The starting design is a 64-residue helical minibinder with no reliably predicted position on its target, a cyclophilin TM1367-like domain-containing protein from a Pseudomonadota bacterium.

Starting binder: MTLKEIVMKVKSEEDLKKVMEKYGVSEEQIKDVGNDLFDIYVKEGYSEEIQEVLKILLDYLYGQ

Target: MPTEYLRSSSRPPAKRDLRERAARAEPTSRLVTIQAGKVSIRARLLDTPTADRIWRALPIFSTAELWGQGEVFFETHLESGRERSARVIVEPGVIVYSPDRDVIGIPFGRTPISKAGEIRLWSPSNIWAEALDDVSVFRTVRPGEKVEVRRVESAPRQGR

Predicted complex (target, then binder):
Amino acid sequence: MPTEYLRSSSRPPAKRDLRERAARAEPTSRLVTIQAGKVSIRARLLDTPTADRIWRALPIFSTAELWGQGEVFFETHLESGRERSARVIVEPGVIVYSPDRDVIGIPFGRTPISKAGEIRLWSPSNIWAEALDDVSVFRTVRPGEKVEVRRVESAPRQGR
Amino acid sequence: MTLKEIVMKVKSEEDLKKVMEKYGVSEEQIKDVGNDLFDIYVKEGYSEEIQEVLKILLDYLYGQ
Repeated sequence: MPTEYLRSSSRPPAKRDLRERAARAEPTSRLVTIQAGKVSIRARLLDTPTADRIWRALPIFSTAELWGQGEVFFETHLESGRERSARVIVEPGVIVYSPDRDVIGIPFGRTPISKAGEIRLWSPSNIWAEALDDVSVFRTVRPGEKVEVRRVESAPRQGR
Repeated sequence: MTLKEIVMKVKSEEDLKKVMEKYGVSEEQIKDVGNDLFDIYVKEGYSEEIQEVLKILLDYLYGQ
């Protein structure tokens, strides 16, 4: 069975990719739900400064806006600096934060500035989480829908 | 004429560079105009005219 998970067109040194992915697969992942109107996804936080800042500020309540037909975004009232890993071109399934406008974005398709089928963000943005559900459900979100980002409480493994 | 009004008239990245040289406009000022135009774009129903200008600005700023 082929497994097609997040692939980047940029090419870091190949030998470090596998180690870095393993290091990012933390046993105690931080999870959130991101709900916009009637649609919702789960996402797993990465180990980044932006992710830490967002986690500490949860829950976040906001209002959905659109960037073309390929991204839902919303204001956060948080400030976080641009990280060295910030990207303009991404794959579906990453959840981003734009320092230029202090918004969280959920890209799922072509935006007005996309070329050749790419997903191109408004500006370089920090990737802070990865979706665990299909982000294409956000295609149905309309401007003005209520947005909630909330921590997911993990079920206790060791009993109550 | 405001910088925003001038920038709304550009039709290409080359036009943008000429405007920047003529009026002594910095890259940071272009970012600021882009942010303002994006606010208007979102608030006023996703204007195609503004979208075309934003494509030019964003290609200049980030398009490598």

All structures, and all verdicts on whether a swap helps, harms or maintains binding, come from computation rather than experiment. Each variant makes one swap in the parent, the best binder so far, and replaces that parent only if it does better.

## Variant 1: F38D

Problem. F38D exchanges an aromatic ring in binder helix 3 for a short acidic side chain. What happens?

Solution. Computed binding goes down. Neither parent nor variant has a dependable placement on the target, so contacts cannot explain the drop.

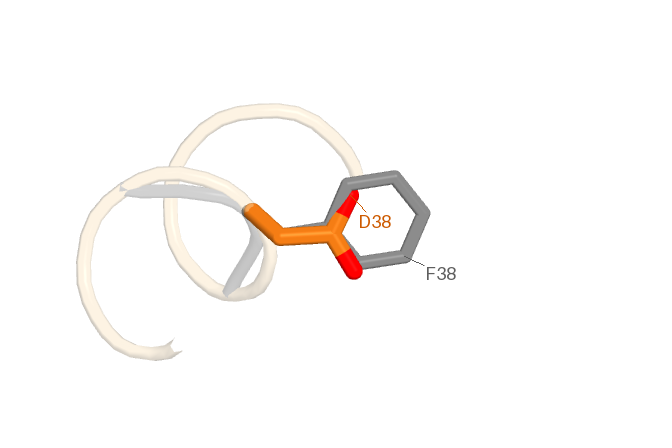
F38D, with the parent laid onto the variant's pose, the old side chain gray and the new one orange; target residues, blue in these close-ups, are here too distant to draw. In every panel, a dashed line is a polar contact in that particular model; the text goes by what most predictions agree on, which may be fewer bonds.

## Variant 2: F38E

Problem. How does a longer acid, F38E, fare at the same position?

Solution. This variant is a poorer predicted binder than the parent. Its position is also uncertain, leaving no contacts to compare.

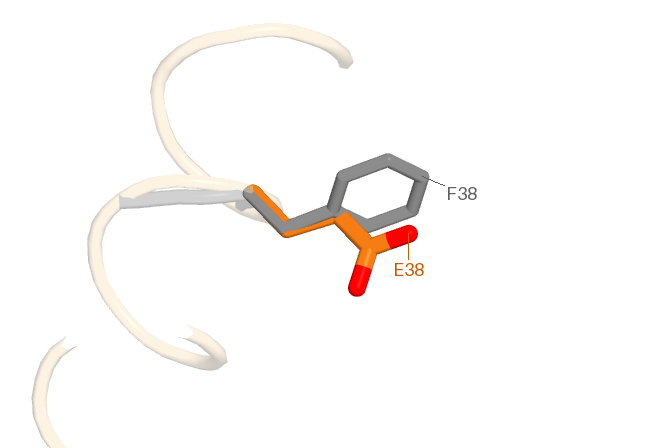
F38E, with the parent laid onto the variant's pose and no target residue near enough to draw.

## Variant 3: F38P

Problem. What does F38P, a proline in helix 3, do?

Solution. It is predicted to weaken binding. Proline lacks the backbone NH used in helical hydrogen bonds and may disturb the helix, but neither design docks clearly enough to show a cause.

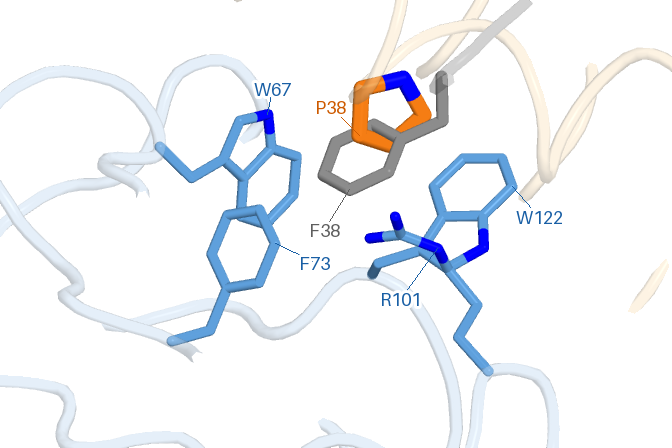
F38P with target residues W67, F73, R101 and W122.

## Variant 4: K55E

Problem. K55E turns a positive charge in helix 4 negative. Which way does the prediction move?

Solution. Computed binding goes up sharply, and this variant becomes the parent. The binder now takes a defined position, although its E55 only grazes target I113, too little to explain the gain. Target K115 and R120 lie nearby, so the swap plausibly replaces repulsion with longer-range attraction.

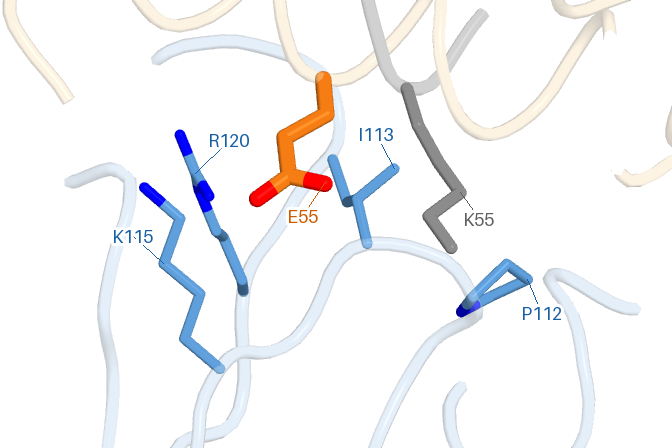
K55E with target residues P112, I113, K115 and R120.

## Variant 5: F38Y

Problem. F38Y adds a hydroxyl to the ring in helix 3. How does the new parent respond?

Solution. The variant is far inferior by the score. In the parent, F38 nestles against target W67, F73, R101 and W122; with tyrosine, the binder loses its defined position. This largely aromatic pocket may lack room or a suitable partner for the hydroxyl.

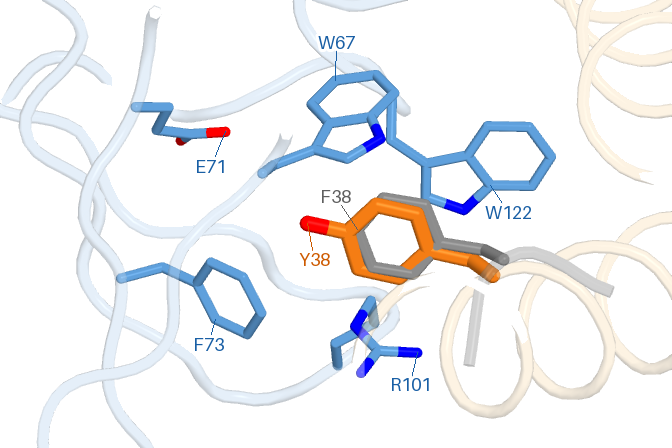
F38Y with target residues W67, E71, F73, R101 and W122.

## Variant 6: Q51E

Problem. Q51E replaces an amide in helix 4 with an acid of similar shape. Does it matter?

Solution. The swap is predicted to weaken binding. Binder Q51 rests against target P112 and hydrogen-bonds to its backbone, whereas E51 keeps only the packing. The likely reason is that glutamine can donate a hydrogen bond to a carbonyl and charged glutamate cannot.

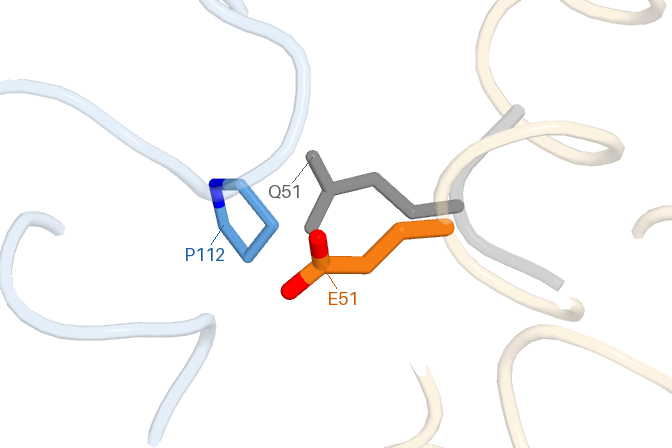
Q51E with target residue P112.

## Variant 7: Y41A

Problem. What follows when Y41A trims a helix 3 side chain to a methyl group?

Solution. Computed binding goes down. Binder Y41 lies against target W67 and P112, while A41 reaches only W67. Binder V42 now meets target W67 and binder Y46 meets target P112, but these contacts apparently do not make up for the ring.

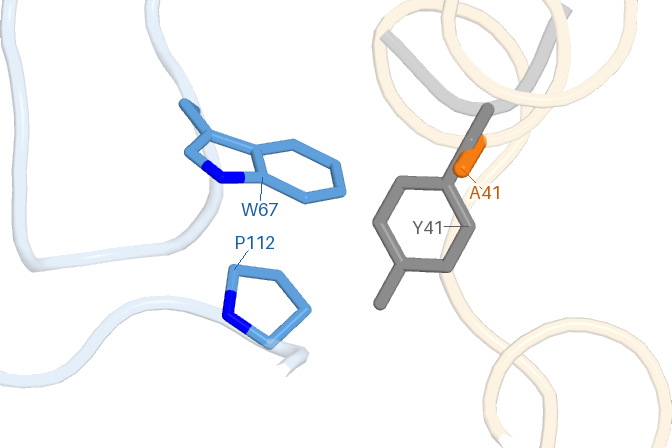
Y41A with target residues W67 and P112.

## Variant 8: V42K

Problem. V42K puts a long, positive side chain into helix 3. What is the effect?

Solution. The result is a much poorer predicted binder. The parent's V42 touches F73 on a target strand, and with lysine no reliable arrangement emerges. A compact nonpolar group probably suits that ring better.

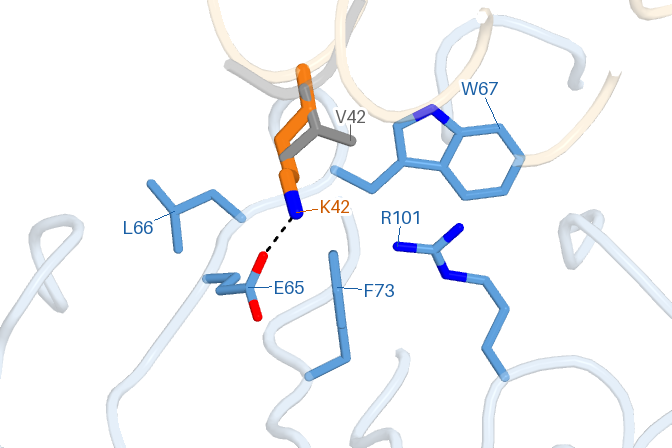
V42K with target residues E65, L66, W67, F73 and R101.

## Variant 9: Q64M

Problem. Q64M makes the binder's last side chain, in a loop, nonpolar. How does it compare?

Solution. It is inferior by the score. Binder Q64 just brushes target R120, and M64 brushes both K115 and R120. Such faint contacts do not explain the decline.

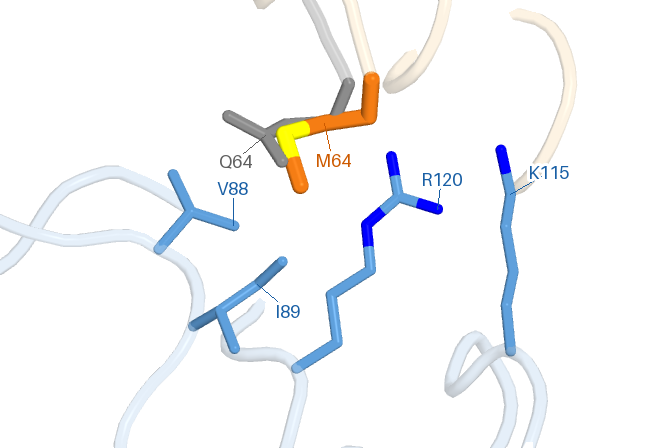
Q64M with target residues V88, I89, K115 and R120.

## Variant 10: F38K

Problem. What if F38K trades the helix 3 ring for a flexible, positive chain?

Solution. Computed binding falls steeply. The parent's packing against target W67, F73, R101 and W122 gives way to an uncertain placement. Lysine offers no flat face to the aromatic residues and may be repelled by R101.

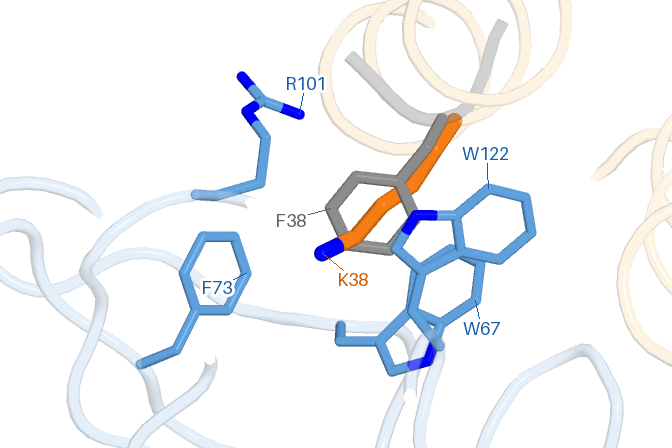
F38K with target residues W67, F73, R101 and W122.

## Variant 11: L54Q

Problem. L54Q introduces a polar amide into helix 4. What changes?

Solution. The swap is predicted to weaken binding greatly. Binder L54 presses against target W122, while the glutamine variant has no settled position. Leucine likely provides hydrophobic cover for the tryptophan, where burying an amide would be costly.

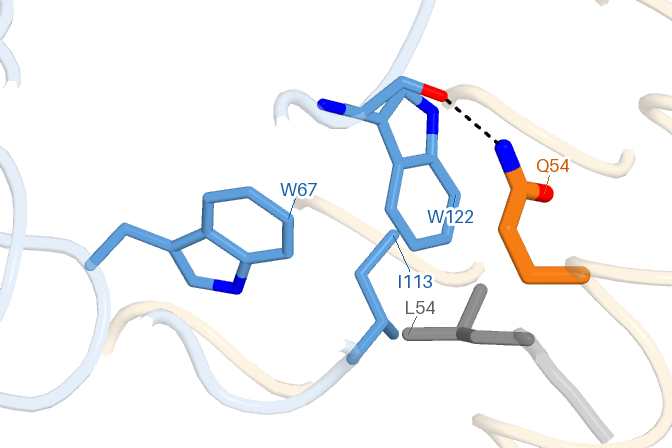
L54Q with target residues W67, I113 and W122.

## Variant 12: V42L

Problem. V42L keeps this helix 3 side chain nonpolar and adds a carbon. How does it fare?

Solution. By the score, it is far inferior. Valine fits against target F73, but with leucine the docking becomes uncertain. Hydrophobicity alone seems insufficient here, so size or branching probably matters too.

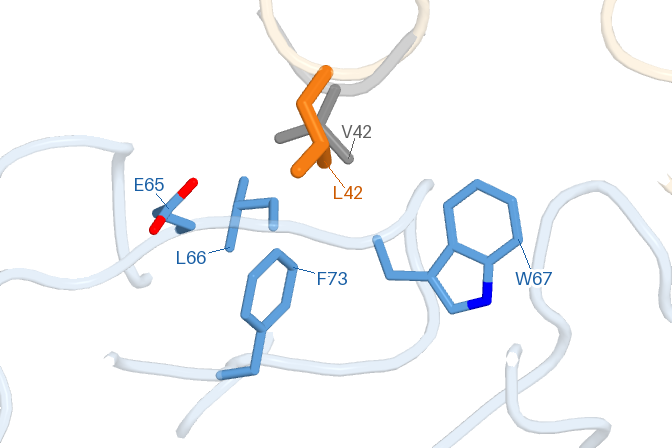
V42L, with the variant laid onto the parent's pose, beside target residues E65, L66, W67 and F73.

## Variant 13: F38W

Problem. F38W supplies helix 3 with a larger aromatic group. What is the outcome?

Solution. This is a much poorer predicted binder. Phenylalanine sits among target W67, F73, R101 and W122, whereas tryptophan yields no trustworthy placement. Together with the tyrosine result, this suggests a pocket closely matched to phenylalanine.

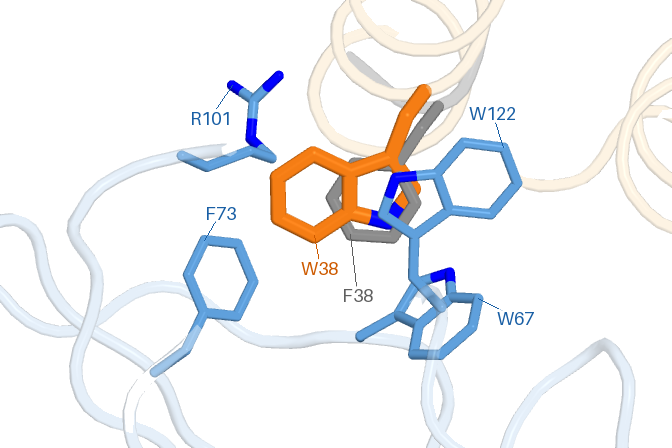
F38W with target residues W67, F73, R101 and W122.

## Variant 14: V42E

Problem. What does a negative charge in helix 3, V42E, bring?

Solution. Computed binding drops a long way. The contact between valine and target F73 is replaced by an unresolved interface. Lysine, leucine and glutamate differ in charge but are all longer than valine, which points to limited space.

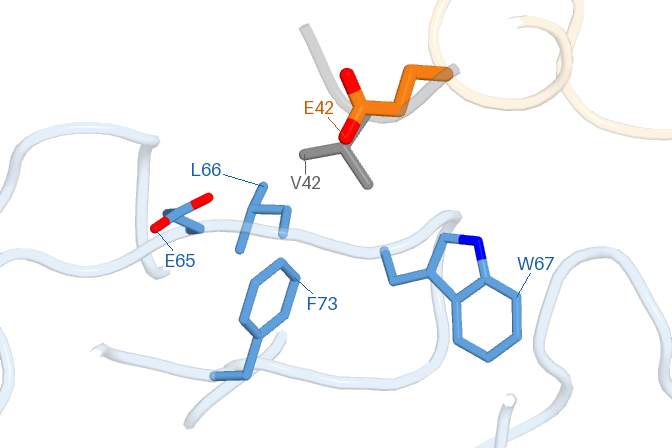
V42E with target residues E65, L66, W67 and F73.

## Variant 15: S47N

Problem. S47N exchanges a hydroxyl for an amide in a binder loop. What happens?

Solution. The swap is predicted to strengthen binding and joins K55E in the parent. Neither serine nor asparagine keeps a steady hold on the target, so contacts do not explain the gain. An effect on the loop leading into helix 4 is one possibility.

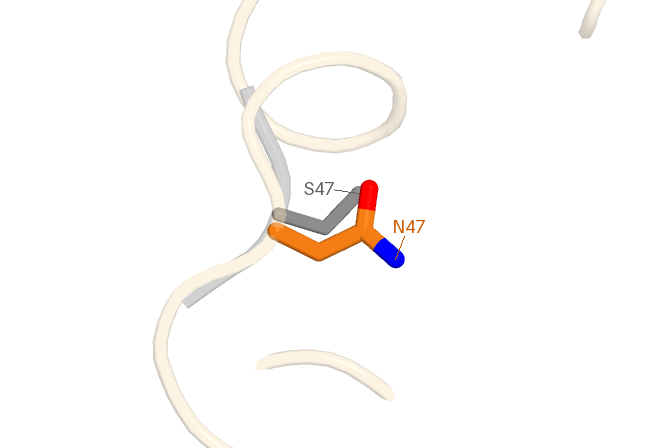
S47N, with no target residue near enough to draw.

## Variant 16: L58A

Problem. L58A shrinks a nonpolar side chain in helix 4. Which way does the prediction move?

Solution. Computed binding rises greatly, and the swap is kept. Binder L58 contacts target I113, R120 and W122; A58 retains only W122, while binder K31 gains a salt bridge to target D100. Leucine may crowd the interface, with alanine letting the helices settle into a better fit.

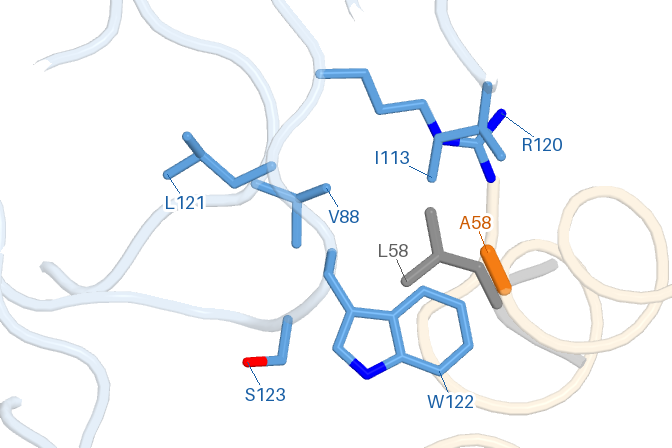
L58A with target residues V88, I113, R120, L121, W122 and S123.

## The resulting design

The best design carries S47N, K55E and L58A. It is a far better predicted binder than the start, with a confidently modelled interface.

Final binder: MTLKEIVMKVKSEEDLKKVMEKYGVSEEQIKDVGNDLFDIYVKEGYNEEIQEVLEILADYLYGQ

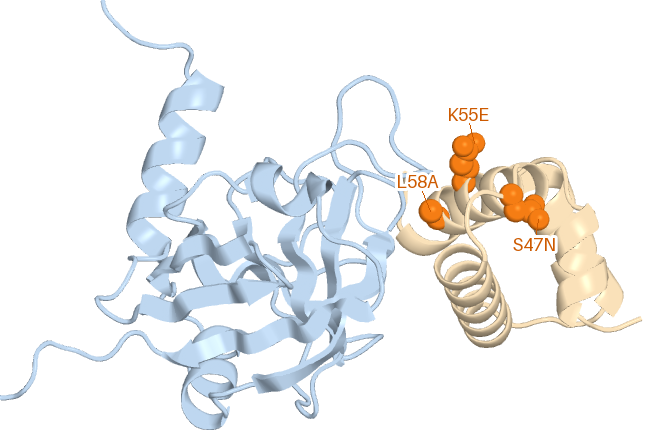
The whole final complex, with the target pale blue, the binder pale orange and the side chains changed by S47N, K55E and L58A as orange spheres.

The predictions favor a closely fitted nonpolar core, presented by binder helices 3 and 4 to target W67, F73 and W122. On the binder, that means phenylalanine at 38, tyrosine at 41, compact valine at 42, hydrophobic leucine at 54 and small alanine at 58. Binder Y62 extends the packing across target W122, S123 and P124, though no variant tests it.

Around this core, the predictions favor a hydrogen-bond donor at binder position 51 for the backbone of target P112, an acid at 55 near the target's basic loop residues, and asparagine at 47, away from the interface. The final model also has salt bridges from binder K31 to target D100, binder D39 to target R101, and binder D59 to target K115 and R120, plus a hydrogen bond from binder N35 to target W122. Their individual contributions are untested.

The computed results argue against charge or extra bulk at binder positions 38 and 42, proline at 38, loss of the ring at 41, an acid at 51, a polar amide at 54, lysine at 55, leucine at 58 and methionine at 64.